Changing a Nanobody Against a Roseobacteraceae Response Regulator, Round by Round

The target is a response regulator from Roseobacteraceae, and the sequence used may be one domain of it: MEAEKTTAARPSRPLVLVVDDEALLAMELEMVLDEAGFEVLGPAGSVSDALALIGGEHIDAAVLDVNLHDERSDDIADSLEACDVPFVFLTGHTREALPERHRHRPLIAKPFRESELLGHINSLVAQRSEQVS

The binder is a nanobody, numbered sequentially along the chain, and it started as: EVQLVESGGGLVQAGESLRLSCAASGSISDALFAGWYRQPPGKQREGVAAISRRGNPKYAESVKGRFAISKANAKNTVYLQMNSLRPEDTAVYYCKVSLDGRDYWGQGTQVTVSS

Every structure and every binding effect described here was computed, not measured in a laboratory.

The first round tested R54L/D103E, one mutation in CDR2 and one in CDR3. Together they were predicted to improve binding, and both entered the working design. Arg54 had rested against the target's Glu35, and Leu54 did the same without a charge. Asp103 had sat near the target's Glu28, an unfavorable pairing of like charges. Glu103 stayed near Glu28 but also reached the target's Pro111. That extra contact from a longer side chain may have helped, though the round cannot divide the credit.

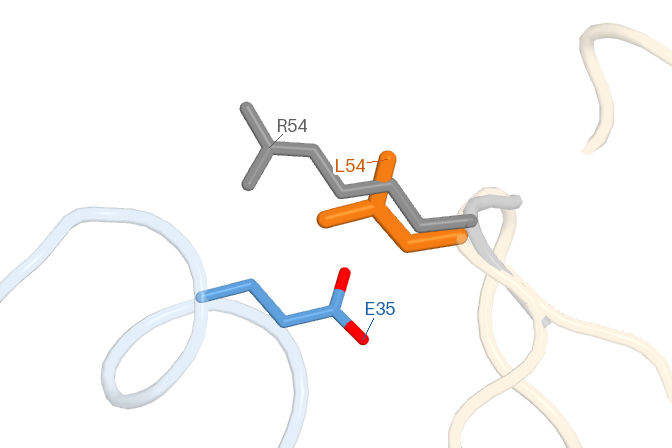
Close-up of R54L beside the target's Glu35, with the old side chain in gray, the new one in orange and the target in blue. Dashes in these pictures mark polar contacts in a single prediction; the text follows the consensus of the predictions, so the two can differ.

The next round combined A31S/L32F, neighbors in CDR1. Predicted binding was improved again, and both mutations were kept. Residue 31 had no steady contact with the target as either Ala or Ser. Leu32 had lain against the target's Val32, Phe112 and Glu114; Phe32 held all three and added Glu28. Nearby, the binder's Ser98 gained a hydrogen bond to Glu28, while the backbone of Asp100 lost one to the target's Arg113. The larger, aromatic side chain probably suited this partly apolar patch better.

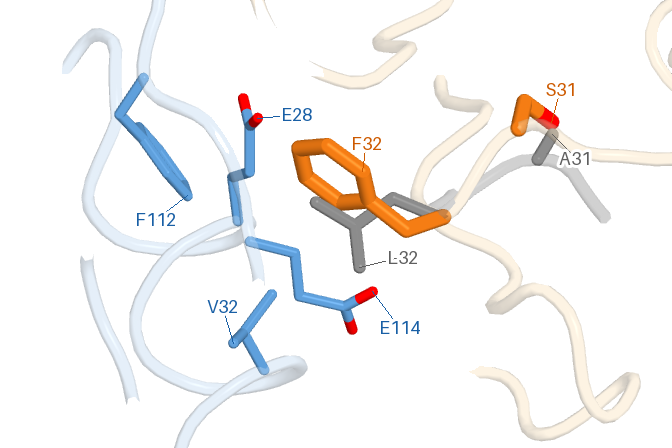
Close-up of L32F and A31S, with the target's Glu28, Val32, Phe112 and Glu114.

F32Y/L54I then altered CDR1 and CDR2 together. The result was a large predicted loss, so the working design stood. Tyr32 kept its contacts with the target's Val32, Phe112 and Glu114 and hydrogen-bonded to the backbone of Phe112, but it left Glu28. Ile54 pressed on Glu35 more firmly than Leu54 had. In CDR3, the Asp100 side chain gave up its hydrogen bond to the backbone of the target's Glu114, while its own backbone regained one to Arg113. These mixed changes do not explain so large a drop.

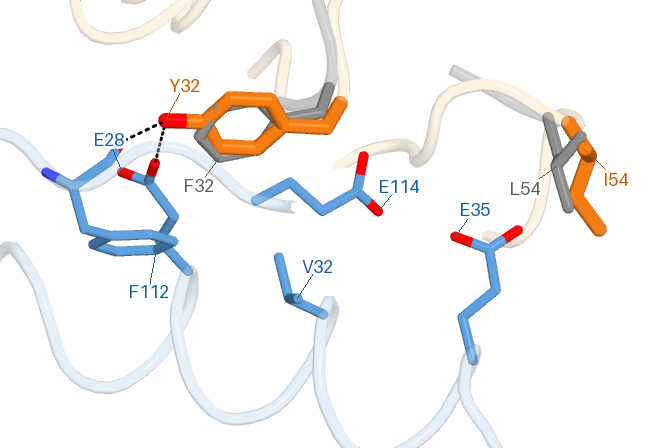
Close-up of F32Y and L54I, with the target's Glu28, Val32, Glu35, Phe112 and Glu114.

Two CDR3 mutations, D100K/E103P, came next. They were predicted to diminish binding greatly, and neither was adopted. Asp100 had touched the target's Arg113 and hydrogen-bonded to the backbone of Glu114, and Glu103 had rested on Pro111. In the variant the nanobody settled in a different place, where Lys100 only grazed Leu41 and Leu53 and Pro103 was marginal to Glu30, Glu39 and Val40. Putting a positive charge where Asp100 had faced Arg113 probably worked against the original placement.

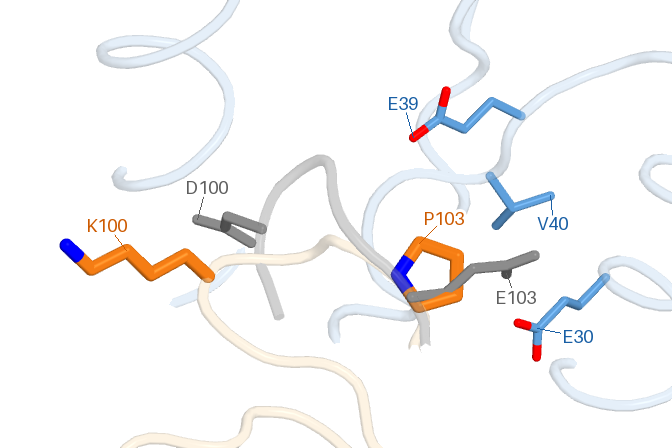
Close-up of D100K and E103P, the old binder laid onto the new pose, with the target's Glu30, Glu39 and Val40.

K96H/G101W also fell in CDR3. Predicted binding was much reduced, and the working design was left alone. Lys96 had formed a salt bridge with the target's Glu28; His96 lay against Leu24 instead. Gly101 had shared a backbone hydrogen bond with Phe112, whereas Trp101 covered Glu28, Leu29, Val32, Phe112 and Leu117. The nanobody shifted, and Phe32 lost its contacts with Glu28, Val32 and Phe112. Trp101 is so much bulkier than glycine that it may have forced the shift, and its many new contacts did not rescue the prediction.

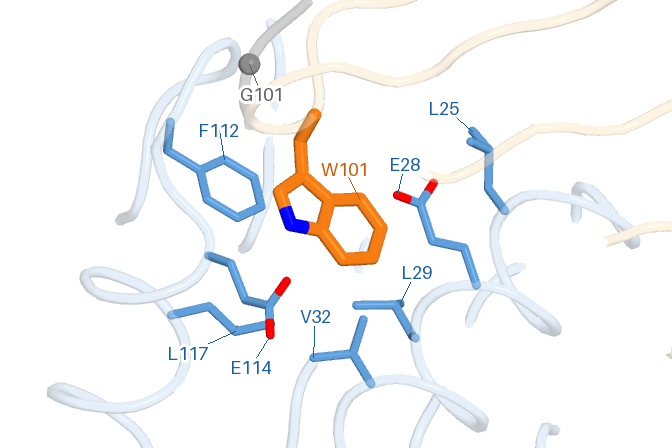
Close-up of G101W, the old binder laid onto the new pose, with the target's Leu25, Glu28, Leu29, Val32, Phe112, Glu114 and Leu117.

A single CDR3 mutation, L99D, followed. It was predicted to boost binding and became part of the working design. Leu99 had only brushed the target's Phe112, and Asp99 made no steady contact at all. The changes lay around it: Asp100 formed a salt bridge with the target's Arg113, and Lys96 added contact with Leu24 to its salt bridge with Glu28. Phe32, meanwhile, moved off Glu28, Val32 and Phe112. Any benefit of Asp99 was therefore probably indirect, perhaps through the opposite charges now paired at Asp100 and Arg113.

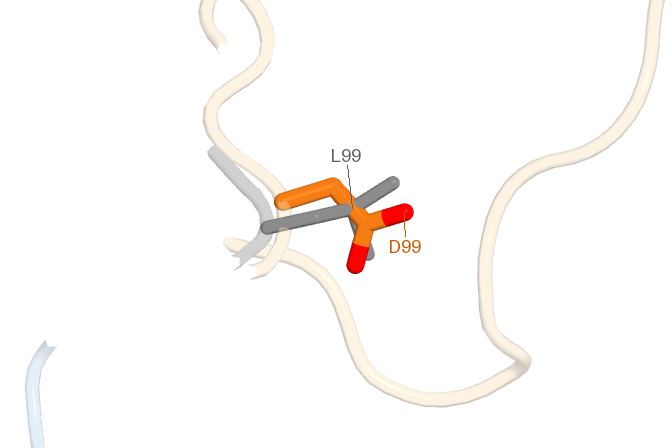
Close-up of L99D, where no target residue is close enough to be drawn.

F33V/L54Y changed CDR1 and CDR2. A large predicted loss followed, and the mutations were dropped. In the working design, Phe33 lay against the target's Glu28 and Leu54 against Glu35. The variant gave no reliable placement on the target, so its new contacts cannot be read. Valine is smaller than phenylalanine and lacks its ring, which may have weakened the CDR1 contact, but the share owed to Tyr54 is unknown.

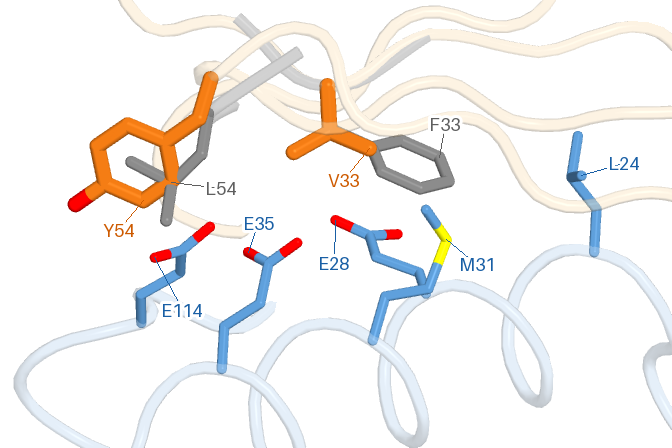
Close-up of F33V and L54Y, the variant laid onto the earlier design's pose, with the target's Leu24, Glu28, Met31, Glu35 and Glu114.

G35F/L54R placed a large ring in CDR1 and returned CDR2 residue 54 to its starting arginine. The pair was predicted to impair binding severely, so the working design did not change. Gly35 had made only slight contact with the target's Leu24, while Phe35 pressed on Glu28. Arg54 had no steady partner, and the nanobody sat differently on the target. A bulky side chain in place of glycine probably could not be accommodated in the earlier arrangement.

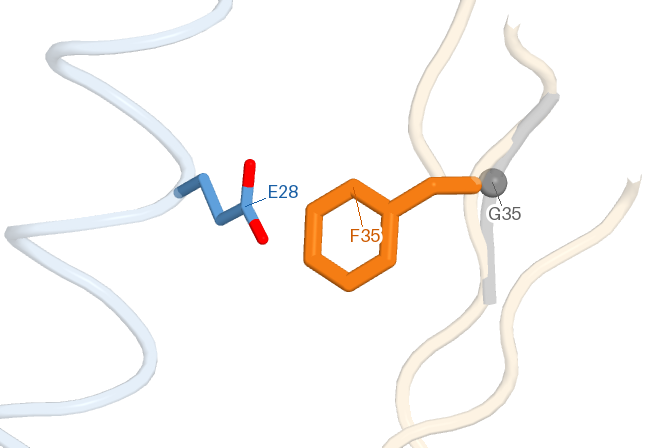
Close-up of G35F, the old binder laid onto the new pose, with the target's Glu28.

In S52R/K96F, CDR2 gained a positive charge and CDR3 lost one. Predicted binding was reduced, and both mutations were set aside. Ser52 had hydrogen-bonded to the target's Glu35; Arg52 formed salt bridges with Glu35 and Glu114 and touched Met31 and Val32. Phe96 kept contact with Leu24 but not the salt bridge to Glu28. The binder's Arg53 also lost its salt bridge with Glu114, and Leu54 its contact with Glu35. The new charge pairs seem to have been outweighed by these losses.

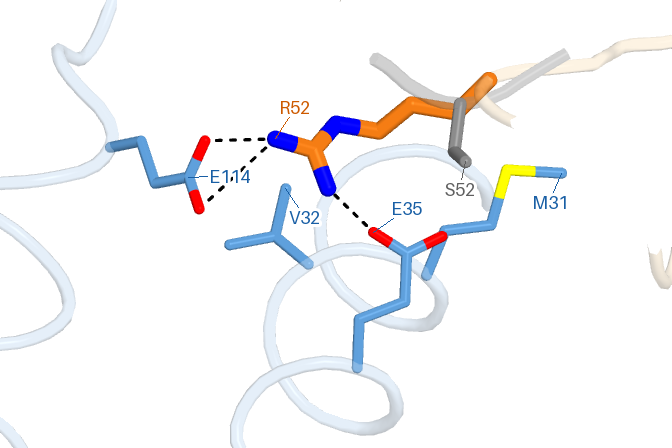
Close-up of S52R, with the target's Met31, Val32, Glu35 and Glu114.

I51E/S52R altered adjacent CDR2 residues. This brought a large predicted loss, and the working design went on unchanged. Arg52 made the same salt bridges with the target's Glu35 and Glu114 as before, but Leu54 lost its contact with Glu35 and Asn56 its hydrogen bond there. Residue 51 grazed Met31 both as Ile and as Glu. A charged side chain probably suits that apolar neighbor less well, although the round does not isolate its effect.

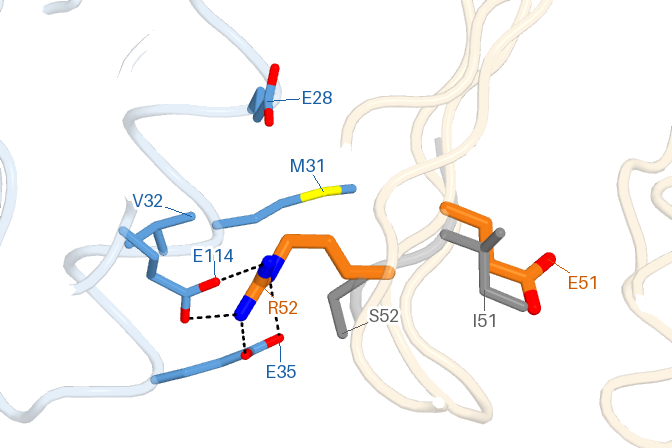
Close-up of S52R and I51E, with the target's Glu28, Met31, Val32, Glu35 and Glu114.

A50I/L54H was another CDR2 pair. Binding was predicted to be far weaker, and neither mutation was retained. Ala50 had rested on the target's Met31; Ile50 reached both Met27 and Met31. His54 scarcely met Glu35, where Leu54 had made firmer contact. In CDR3, Lys96 lost its contact with Leu24 and Ser98 its hydrogen bond to Glu28. The larger residue 50 may have gained its methionine contacts at the expense of CDR3.

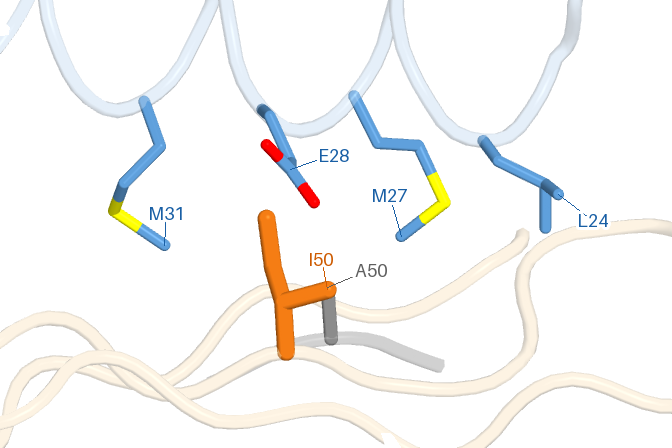
Close-up of A50I, with the target's Leu24, Met27, Glu28 and Met31.

A50L/I51G enlarged one CDR2 side chain and removed its neighbor. The mutations were predicted to diminish binding greatly, and the working design remained in place. Ala50 had lain against the target's Met31, with Ile51 at its edge. No trustworthy placement emerged for the variant, so what Leu50 touched is unknown. Extra bulk at residue 50 may again have fitted poorly, but the loss of Ile51 could also have contributed.

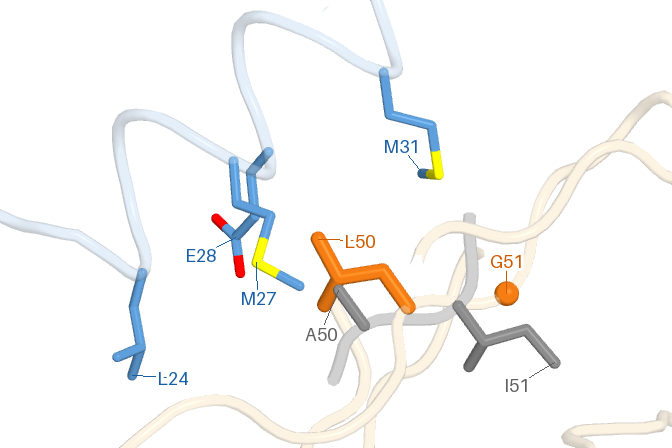
Close-up of A50L and I51G, with the target's Leu24, Met27, Glu28 and Met31.

S31A/F32L restored the two starting CDR1 residues. A large predicted loss resulted, and Ser31 and Phe32 stayed. Residue 31 again touched nothing steadily. Phe32 had no steady target contact in the working design, yet Leu32 rested on the target's Glu114. Asp100 exchanged its salt bridge with Arg113 for looser contact there and a side-chain hydrogen bond to the backbone of Glu114. Losing that charge pair may have mattered, but the contacts do not fully explain the size of the drop.

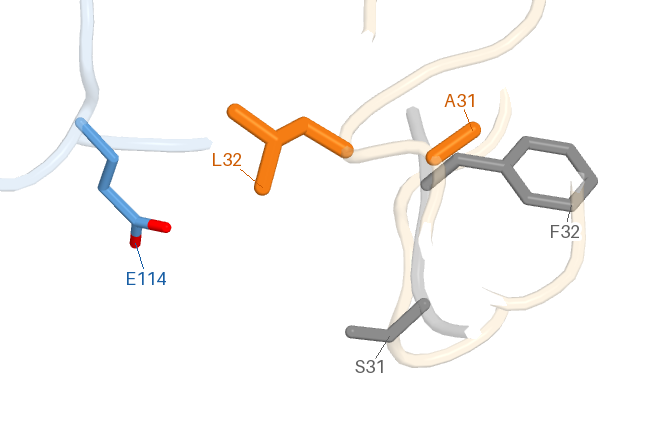
Close-up of F32L and S31A, with the target's Glu114.

K96F was tested alone in CDR3. Predicted binding was reduced, and Lys96 was retained. Phe96 still lay against the target's Leu24 but could not form the salt bridge that Lys96 made with Glu28. Ala50 gained contact with Met27, which was evidently not enough to compensate. With no other mutation present, the result suggests that a positive charge facing Glu28 is worth more than an aromatic ring.

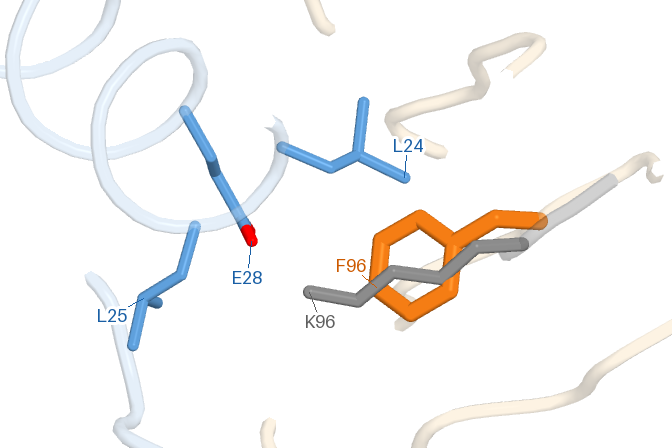
Close-up of K96F, with the target's Leu24, Leu25 and Glu28.

S52K, also a single mutation, put a positive charge in CDR2. It was predicted to impair binding, so Ser52 remained. Lys52 formed salt bridges with the target's Glu35 and Glu114 and touched Met31 and Val32, much as Arg52 had. Asn56 lost its hydrogen bond to Glu35. As with arginine, the longer basic side chain seems to have disturbed neighboring contacts that the small serine left intact.

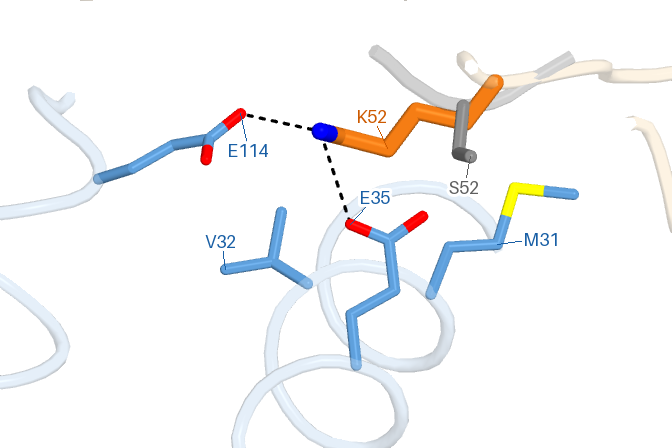
Close-up of S52K, with the target's Met31, Val32, Glu35 and Glu114.

P57N/K58M changed the far end of CDR2. Predicted binding was unchanged, and the working design kept Pro57 and Lys58. Residue 57 only skimmed the target's Met31 in either form. Lys58 had paired with Glu30 and rested on Met31; Met58 gave up the salt bridge but lay against Met27, Glu30 and Met31. Apolar contact with the methionines plausibly made up for the missing charge.

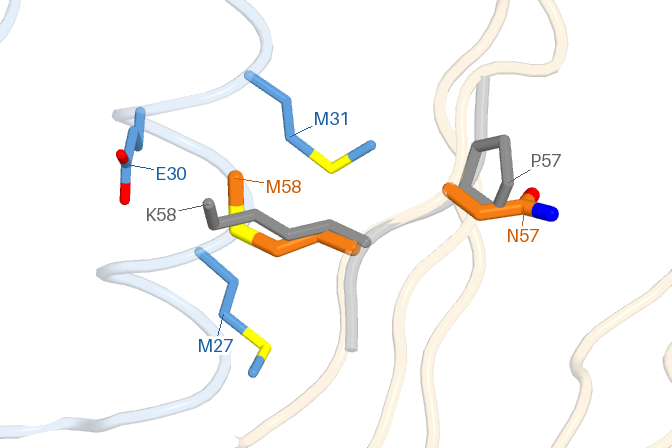
Close-up of K58M and P57N, with the target's Met27, Glu30 and Met31.

Y59F removed a hydroxyl group in CDR2. Predicted binding was essentially level, and Tyr59 was kept. Tyr59 had just grazed the target's Met27, and Phe59 had no steady contact. The hydroxyl therefore appears to contribute little here.

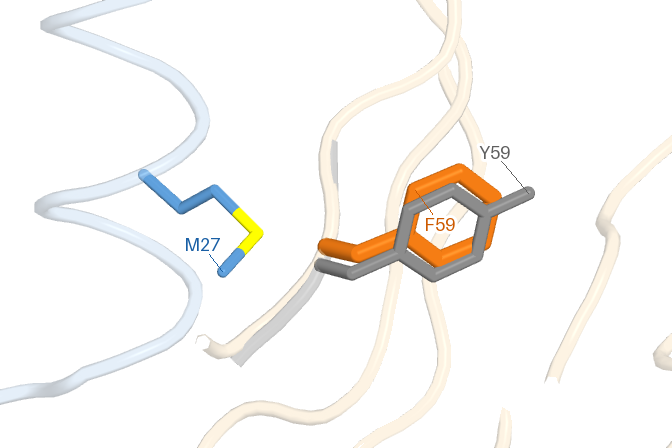
Close-up of Y59F, with the target's Met27.

The best design overall was the one reached with L99D. It carries R54L, D103E, A31S, L32F and L99D, and its predicted binding is far better than that of the start: EVQLVESGGGLVQAGESLRLSCAASGSISDSFFAGWYRQPPGKQREGVAAISRLGNPKYAESVKGRFAISKANAKNTVYLQMNSLRPEDTAVYYCKVSDDGREYWGQGTQVTVSS

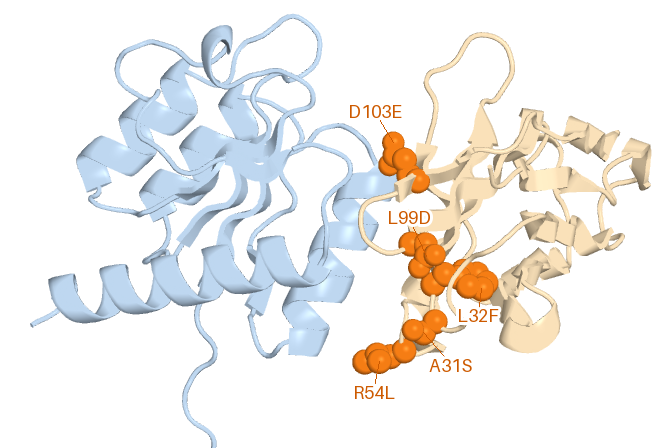
The whole final complex, with the target in pale blue, the binder in pale orange and the side chains that differ from the start as orange spheres.

For this target, the predictions favor a binder that answers acidic helices dotted with apolar residues. Lys96 should stay basic to face the target's Glu28, the best-isolated lesson here. Arg53 pairs with Glu114, though it was never mutated. At residue 58, either lysine or methionine appears to serve beside Glu30 and Met31. In CDR3, an acidic Asp100 suits Arg113, and Asp99 helped on its own despite touching nothing steadily.

Size matters as much as charge. Residue 52 is best small and polar: lysine alone was worse, and arginine did no better in either pair. Residue 50 seems best as alanine, since isoleucine and leucine both came with large losses, though always alongside another mutation. The same caution applies to keeping glycine at 35 and 101, phenylalanine at 32 and 33, leucine at 54, and glutamate at 103 near Pro111.

What to avoid is bulk in tight places, a reversed charge opposite Arg113, and the assumption that more contacts mean better binding. Several variants gained salt bridges or apolar contacts and were still predicted to bind less well.